# Side-chain swaps in a minibinder for a Bordetella CheW-like domain

The starting design was a 72-residue minibinder, modelled with one of its strands lying alongside a strand of its target, a CheW-like domain-containing protein from Bordetella. Nothing was measured in a lab: both the structures and the outcomes came from a prediction model.

Target sequence: MASPGPRARTSGTRTRRLFLRFDIGTERYALAASDIVRILPLMPLKRLPAAPAWVAGILLYGGEPVPVVDLSALATAQAAAVQASTRLAVVAYRPTPGAAGRHLGLLLEHATETVHYDTEEFQSYGLDNRDAPYLGPVLADARGMVQCVRIADLLPASVRERLFQDAEQAGAAP

Starting binder: MRIVEVEFNDRTVRIEVPDDAEVLVFYDRNDDGRYLLILIEAYDDDGEYRRFKLAIDEDGNVIYQEYYPAYR

Computed backbone of the complex, before any changes:
Amino acid sequence: MASPGPRARTSGTRTRRLFLRFDIGTERYALAASDIVRILPLMPLKRLPAAPAWVAGILLYGGEPVPVVDLSALATAQAAAVQASTRLAVVAYRPTPGAAGRHLGLLLEHATETVHYDTEEFQSYGLDNRDAPYLGPVLADARGMVQCVRIADLLPASVRERLFQDAEQAGAAP
Amino acid sequence: MRIVEVEFNDRTVRIEVPDDAEVLVFYDRNDDGRYLLILIEAYDDDGEYRRFKLAIDEDGNVIYQEYYPAYR
């Protein structure tokens, strides 16, 4: 009996990607590593009294003021728990087409686990999430359902314009 | 191969990684102080997905490194 041929090529399935897992209450979410610039411990934020309650404040990152979104407050109106596992994820964010890349901060609960998912296993669940467009497709892992978050769809246009207005003013003013 | 540069404690940490590697960088702390944790994942020459963890203290010393299959 002839031996099997050479080991089958395994490098052709390059759709597995690294994710940061986090929670909102009892629901499990994931954020793609490709969106993440850095993950920071909790630190004090400058409050923004006129912003929506789910805007946690401003973080100074590398000299740049970075608005921080509390995803728990955004999704459930309940602020993220302040625990040892709570983290600040600095993500890449482009507020307008053609503008220089900026940053957005995300306040995330239980954000200490990294996982590798096959992105082709994510599926839409058939509902148009117009009220929560940042909620992406889902997959099931060994512990249940996980939902991906879409950074580009996180901020409503009116909030985005208020939080990043200095980028437009800087480009318009000599 | 490509270089990932990370600013930490007035140092620039430079790590050479495969071109297709995914990288996560955590700034964290424990009872002993602040540290940098770098997670690197890439396919090796055999097509296996590998994870490398590297922890660097405030003095620039590697205090932990580890290789695992990335599948979990």

On the binder's third strand, V25 and Y27 formed backbone hydrogen bonds with target I39. Binder L24 and F26 covered a largely hydrophobic patch made of target L18, L20, A33, I36, I39 and T114. On either side, binder E22 hydrogen-bonded to the backbone of target L18, and binder D28 formed a salt bridge with target R87. The binder's fourth and fifth strands reached target R14, L18 and H116.

Each design was compared with the parent sequence, meaning the best one up to that point. All swaps were in the binder.

## 1. D28L/R29S/E41Q

D28L/R29S/E41Q was predicted to be a much worse binder. The model could not place it reliably, so its contacts were unknown. Leucine could not keep D28's salt bridge to target R87, a plausible cost, but R29 near target P41 and E41 against target L18 changed too.

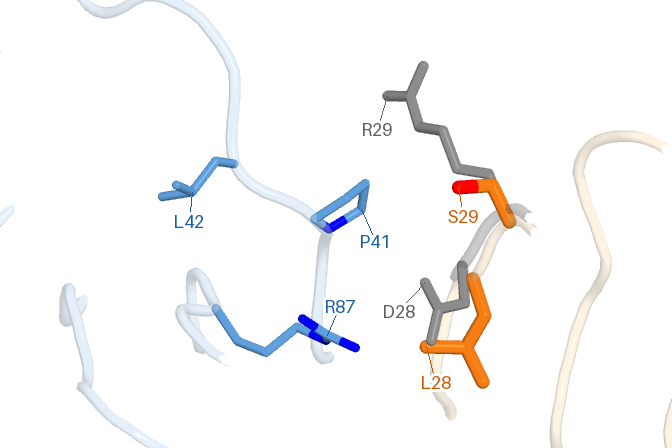
D28L and R29S, overlaid on the parent's pose near target P41, L42 and R87, with old side chains gray, new ones orange and target residues blue. These views use one predicted model apiece and draw its polar contacts as dashes; the description keeps to bonds found in a majority of the models.

## 2. D28W/Y49H

The D28W/Y49H variant showed sharply reduced binding in the prediction. Histidine kept the tyrosine's hydrogen bond and packing with target H116, while tryptophan lay against target R87 without a charge to pair with it. Binder F26 also lost target L20 and T114, and binder L24 lost T114. The missing salt bridge and looser central packing may both have mattered.

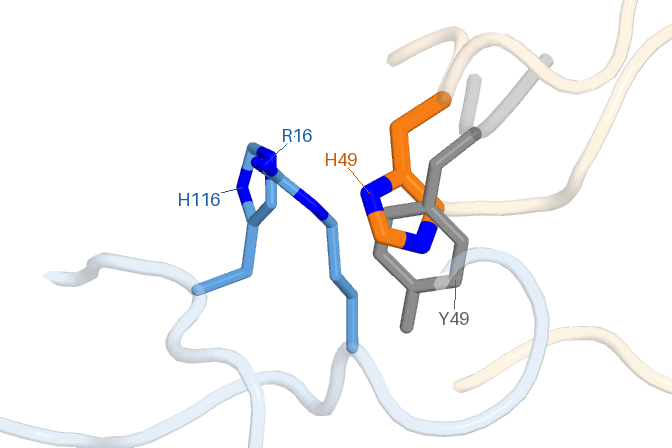
Y49H beside target R16 and H116.

## 3. V25Q/Y49Q

There was reason to expect that V25Q/Y49Q would make binding much weaker. Binder Q25 kept the strand pairing and added a hydrogen bond to target R38, but the binder's first strand rearranged its contacts with that arginine. Binder Q49 lost the hydrogen bond to target H116, and binder L24 lost target T114. The new bond apparently could not offset these changes.

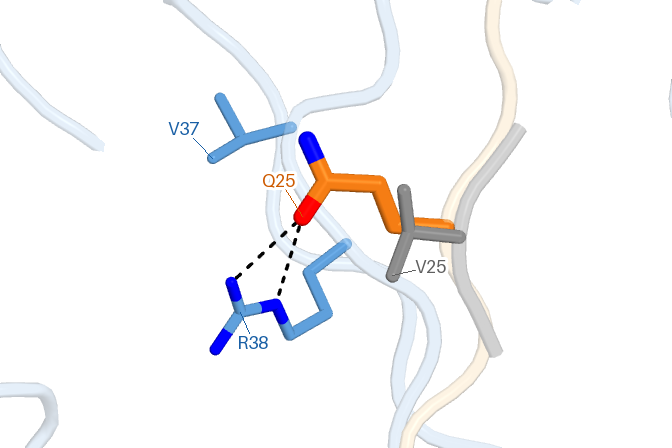
V25Q beside target V37 and R38.

## 4. E22R/L39F/D46N

The E22R/L39F/D46N variant was predicted to lose much of its affinity, and no dependable pose emerged. Binder E22 had rested against target R17, so an arginine there might have been repelled. Phenylalanine might also have crowded the space binder L39 filled against target L18 and T114. Binder D46 had only grazed target T10.

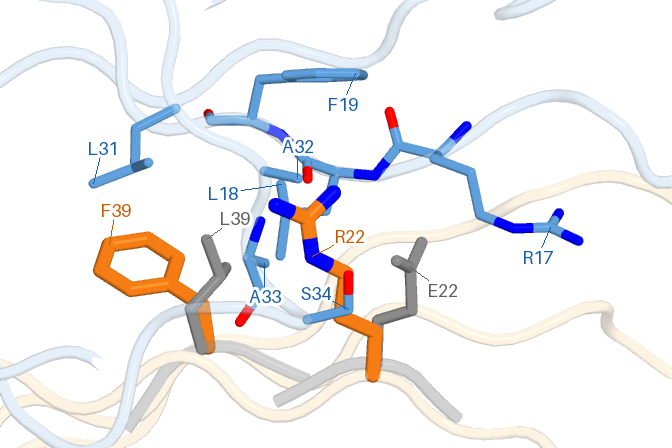
E22R and L39F, overlaid on the parent's pose near target R17, L18, F19 and A33.

## 5. L24M/D28I/D46Q

On evaluation, L24M/D28I/D46Q was computed to bind far more weakly than the parent sequence. Its placement was too uncertain to read contacts from. Isoleucine removed the charge facing target R87, and the longer methionine may have fitted poorly where binder L24 had nestled among target L18, A33, I36 and T114.

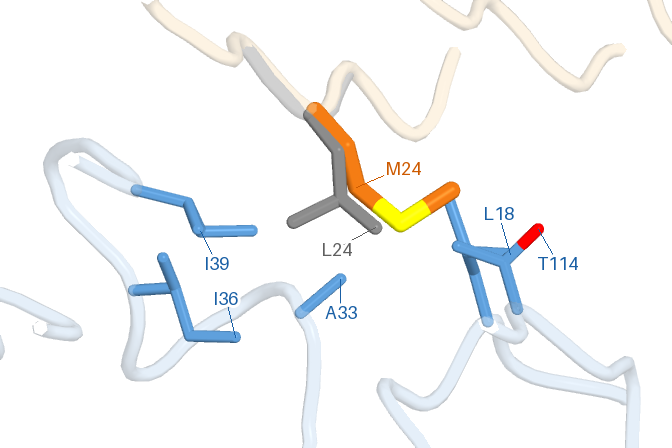
L24M, overlaid on the parent's pose among target L18, A33, I36, I39 and T114.

## 6. D20E/E41Q/D46E

Where D20E/E41Q/D46E was made, predicted affinity fell steeply. Binder Q41 still lay against target L18, binder E20 brushed target R14, and binder E46 made no lasting contact. Binder L39 lost target L18, while binder Y43 and Y49 gained contacts along target T15 to R17. These modest changes did not readily explain so large a drop.

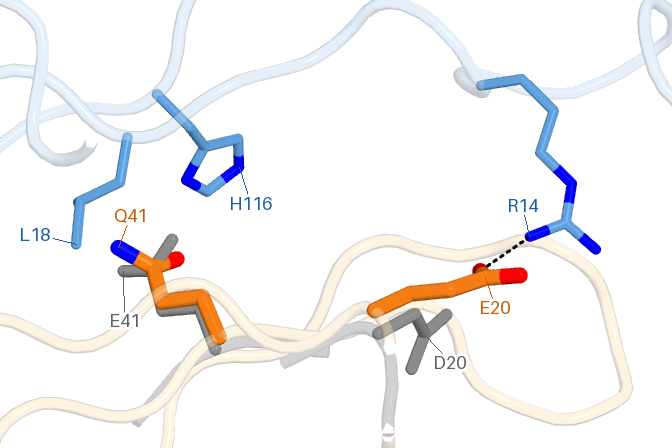
E41Q and D20E with target R14, L18 and H116.

## 7. R29K/E41R

The model marked R29K/E41R as probably a much worse binder and found no convincing way to dock it. R29K conserved a charge at the fringe of the interface, whereas E41R reversed one beside target L18. Repulsion from the target's nearby arginines was a reasonable suspect, though E41R was not tested alone.

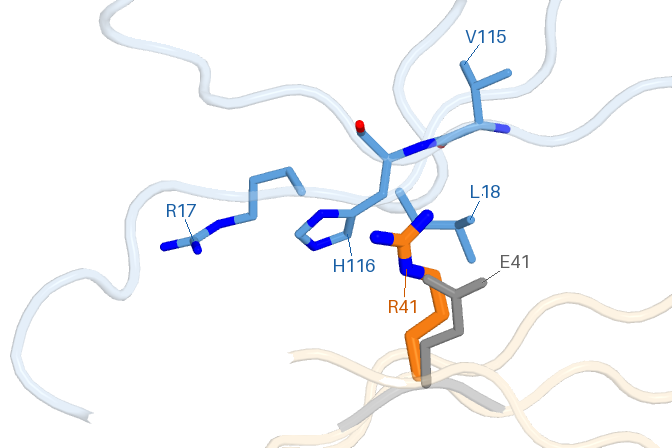
E41R, overlaid on the parent's pose near target R17, L18, V115 and H116.

## 8. L39G/Y49D

The L39G/Y49D variant showed greatly reduced predicted binding. Aspartate kept the hydrogen bond and packing with target H116, but glycine had no side chain to replace the leucine against target L18 and T114, and the binder shifted on the target. Glycine also tends to destabilize strands, which may have added to the cost.

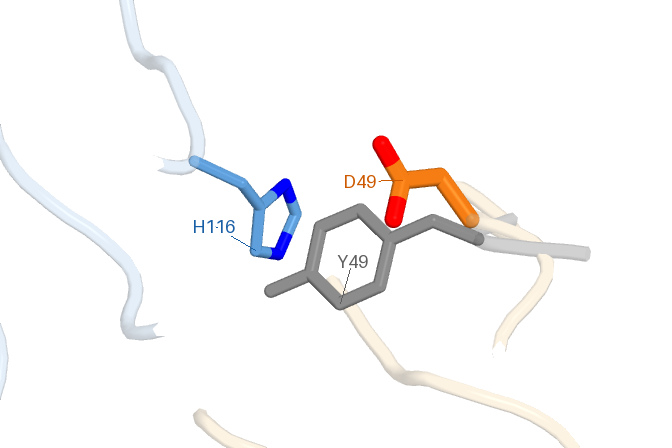
Y49D beside target H116, with the old binder overlaid on the new pose.

## 9. Y43Q/D46R

Y43Q/D46R was expected to make binding neither stronger nor weaker. Glutamine lost the tyrosine's hydrogen bond to the backbone of target T13 but stayed against target R14, and binder Y49 picked up target R16. Binder R46 found no stable partner. This suggested that binder position 43 did not need an aromatic ring. The starting design remained the parent sequence.

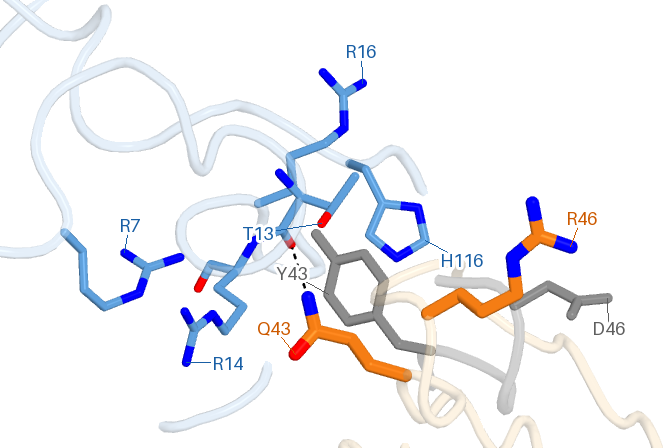
Y43Q and D46R with target R7, T13, R14, R16 and H116.

## 10. F26V/Y27L/D46E

The model forecast a large loss of affinity for F26V/Y27L/D46E and gave no trustworthy pose. Binder F26 had covered target L20, I39 and T114, while binder Y27 had lain against target R38 and L40. Shrinking both rings probably stripped away packing that supported the paired strands, although the individual costs could not be separated.

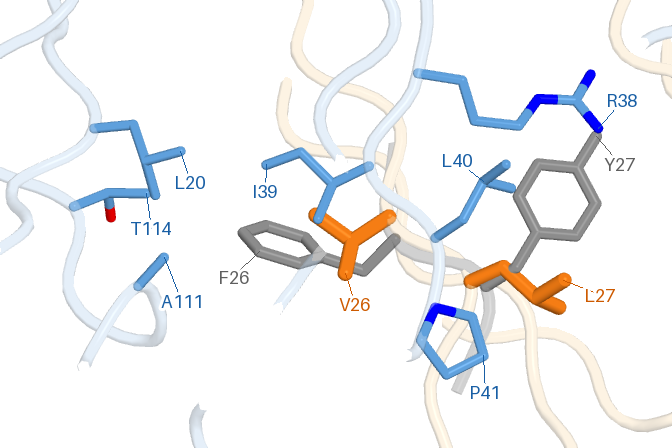
F26V and Y27L, overlaid on the parent's pose near target L20, R38, I39, L40 and T114.

## 11. E22D/E48S

When evaluated, E22D/E48S was predicted to bind more strongly than the parent sequence. The shorter aspartate kept the hydrogen bond to the backbone of target L18 and added salt bridges with target R14 and R17. The backbone of binder D20 gained hydrogen bonds to the same arginines, and binder Y43 reached target R16.

Binder E48 had only skimmed target R7 and T10, and serine made no persistent contact. The contacts thus pointed to a better-placed negative charge at binder position 22, though E48S may have contributed. Both swaps were carried forward.

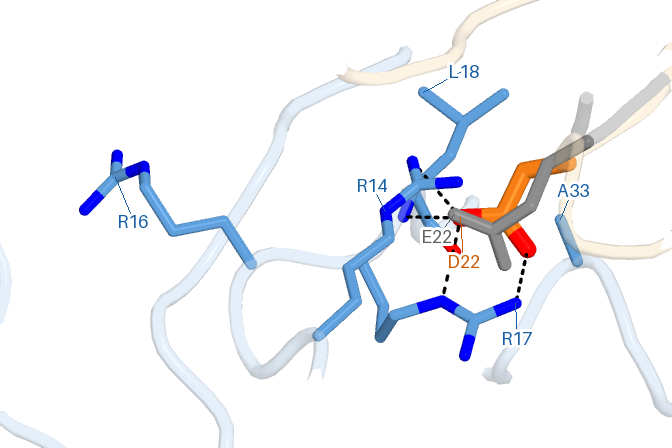
E22D with target R14, R16, R17, L18 and A33.

## 12. V6I/L39V/Y43L

With V6I/L39V/Y43L added, predicted affinity climbed. Binder I6 stayed against target R38, binder V39 kept target L18 but gave up T114, and binder L43 kept target R14 but gave up R16.

The gains appeared at unchanged residues: binder L24 reached target I39, binder E41 formed a salt bridge with target R14, and binder Y49 settled against that arginine. Smaller side chains on the fourth strand may have let their neighbors fit more closely. All three swaps joined the parent sequence.

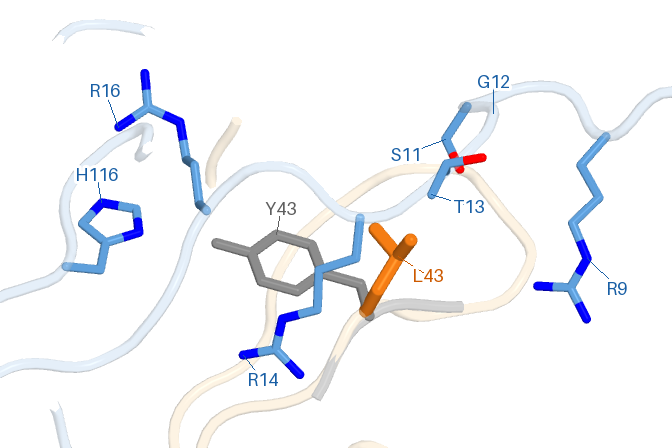
Y43L with nearby target residues, including T13, R14, R16 and H116.

## 13. D28E/R72N

By the model's reckoning, D28E/R72N was probably a neutral change. Glutamate preserved the salt bridge with target R87, and binder R29 came to rest on target P41. Binder residue 72 hydrogen-bonded to target R16 through its backbone, which likely explained why asparagine could stand in for arginine. Neither swap was kept.

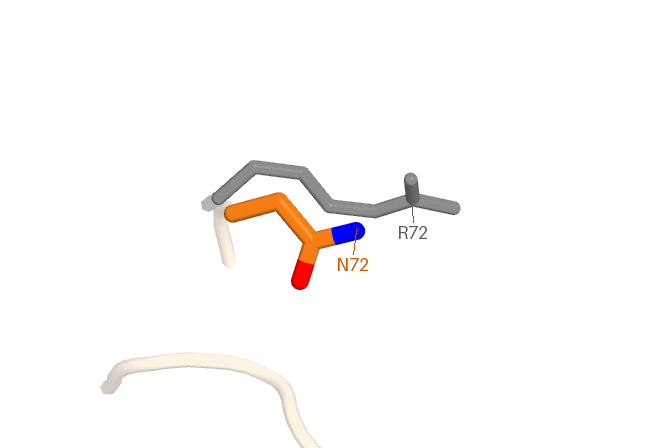
R72N, with no target residue close enough to be drawn.

## 14. D28E/E41Q/A70L

The D28E/E41Q/A70L variant showed essentially unchanged binding in the model. The salt bridge to target R87 again survived. Binder Q41 gave up the glutamate's bonds to target R14, but hydrogen-bonded to the backbone of target R16 and touched target H116. Binder L70 also met H116 as binder Y71 left it. Gains and losses seemed to cancel, and the parent sequence stayed.

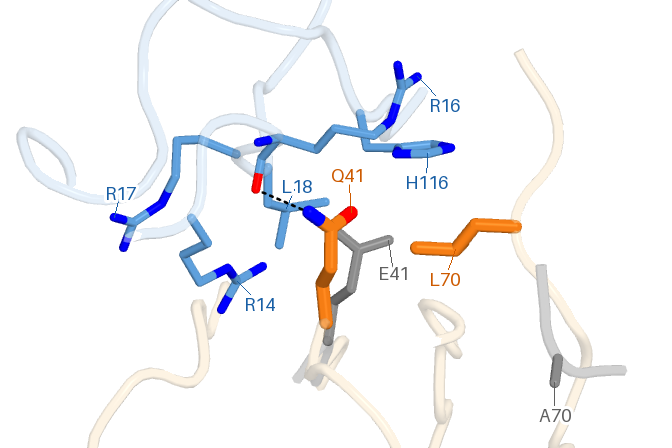
E41Q and A70L with target R14, R16, R17, L18 and H116.

## 15. A70L/R72N

There was reason to expect that A70L/R72N would leave binding about the same. Binder L70 again replaced binder Y71 against target H116, which binder E41 and Y49 now contacted too, and binder N72 kept the backbone hydrogen bond to target R16. The leucine appeared mainly to trade one contact for another, and these swaps were not adopted.

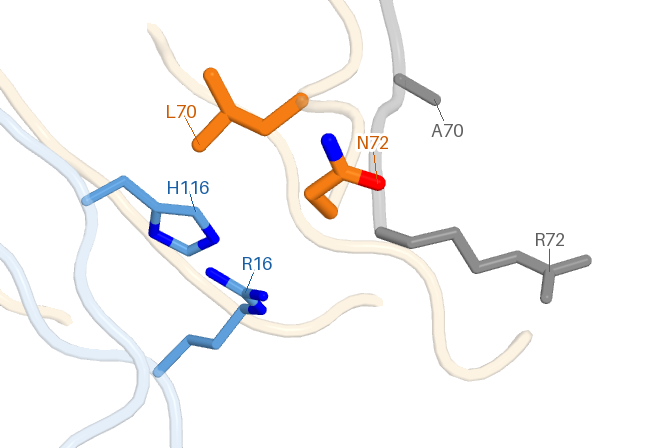
R72N and A70L with target R16 and H116.

## What this target wants from a binder

The best overall was design 12, carrying V6I/E22D/L39V/Y43L/E48S. It was predicted to bind far better than the starting design, with a confidently modelled interface.

Final binder: MRIVEIEFNDRTVRIEVPDDADVLVFYDRNDDGRYLLIVIEALDDDGSYRRFKLAIDEDGNVIYQEYYPAYR

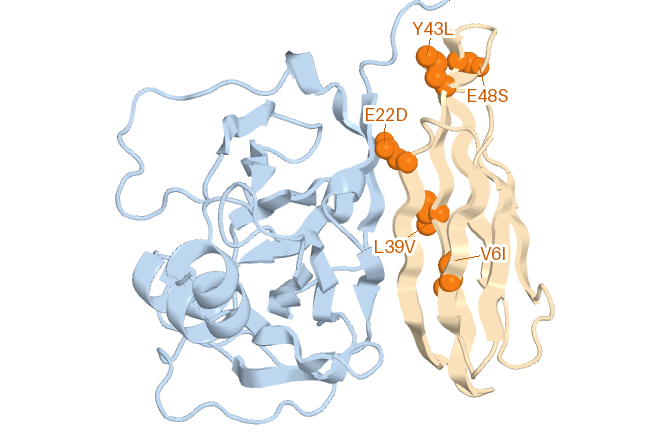
The final complex, with the target pale blue, the binder pale orange and the side chains that differ from the start as orange spheres.

The predictions favored a binder strand paired with target I39 through V25 and Y27, with leucine at 24 and aromatic rings at 26 and 27 covering the surrounding surface. They also favored acids flanking that stretch: aspartate at 22 for target R14 and R17, and either aspartate or glutamate at 28 for target R87.

On the binder's next strand, the favored combination was valine at 39 against target L18 and leucine at 43 against target R14, introduced together with isoleucine at 6. Binder E41 and Y49 then engaged R14 as well, although glutamine at 41 was tolerated in one design on that background.

The predictions disfavored designs that removed the acid at binder position 28, put arginine at 22 or 41, shrank the rings at 26 and 27, placed glycine or phenylalanine at 39, or replaced Y49. Because every design combined swaps, these warnings apply most firmly to the combinations tried.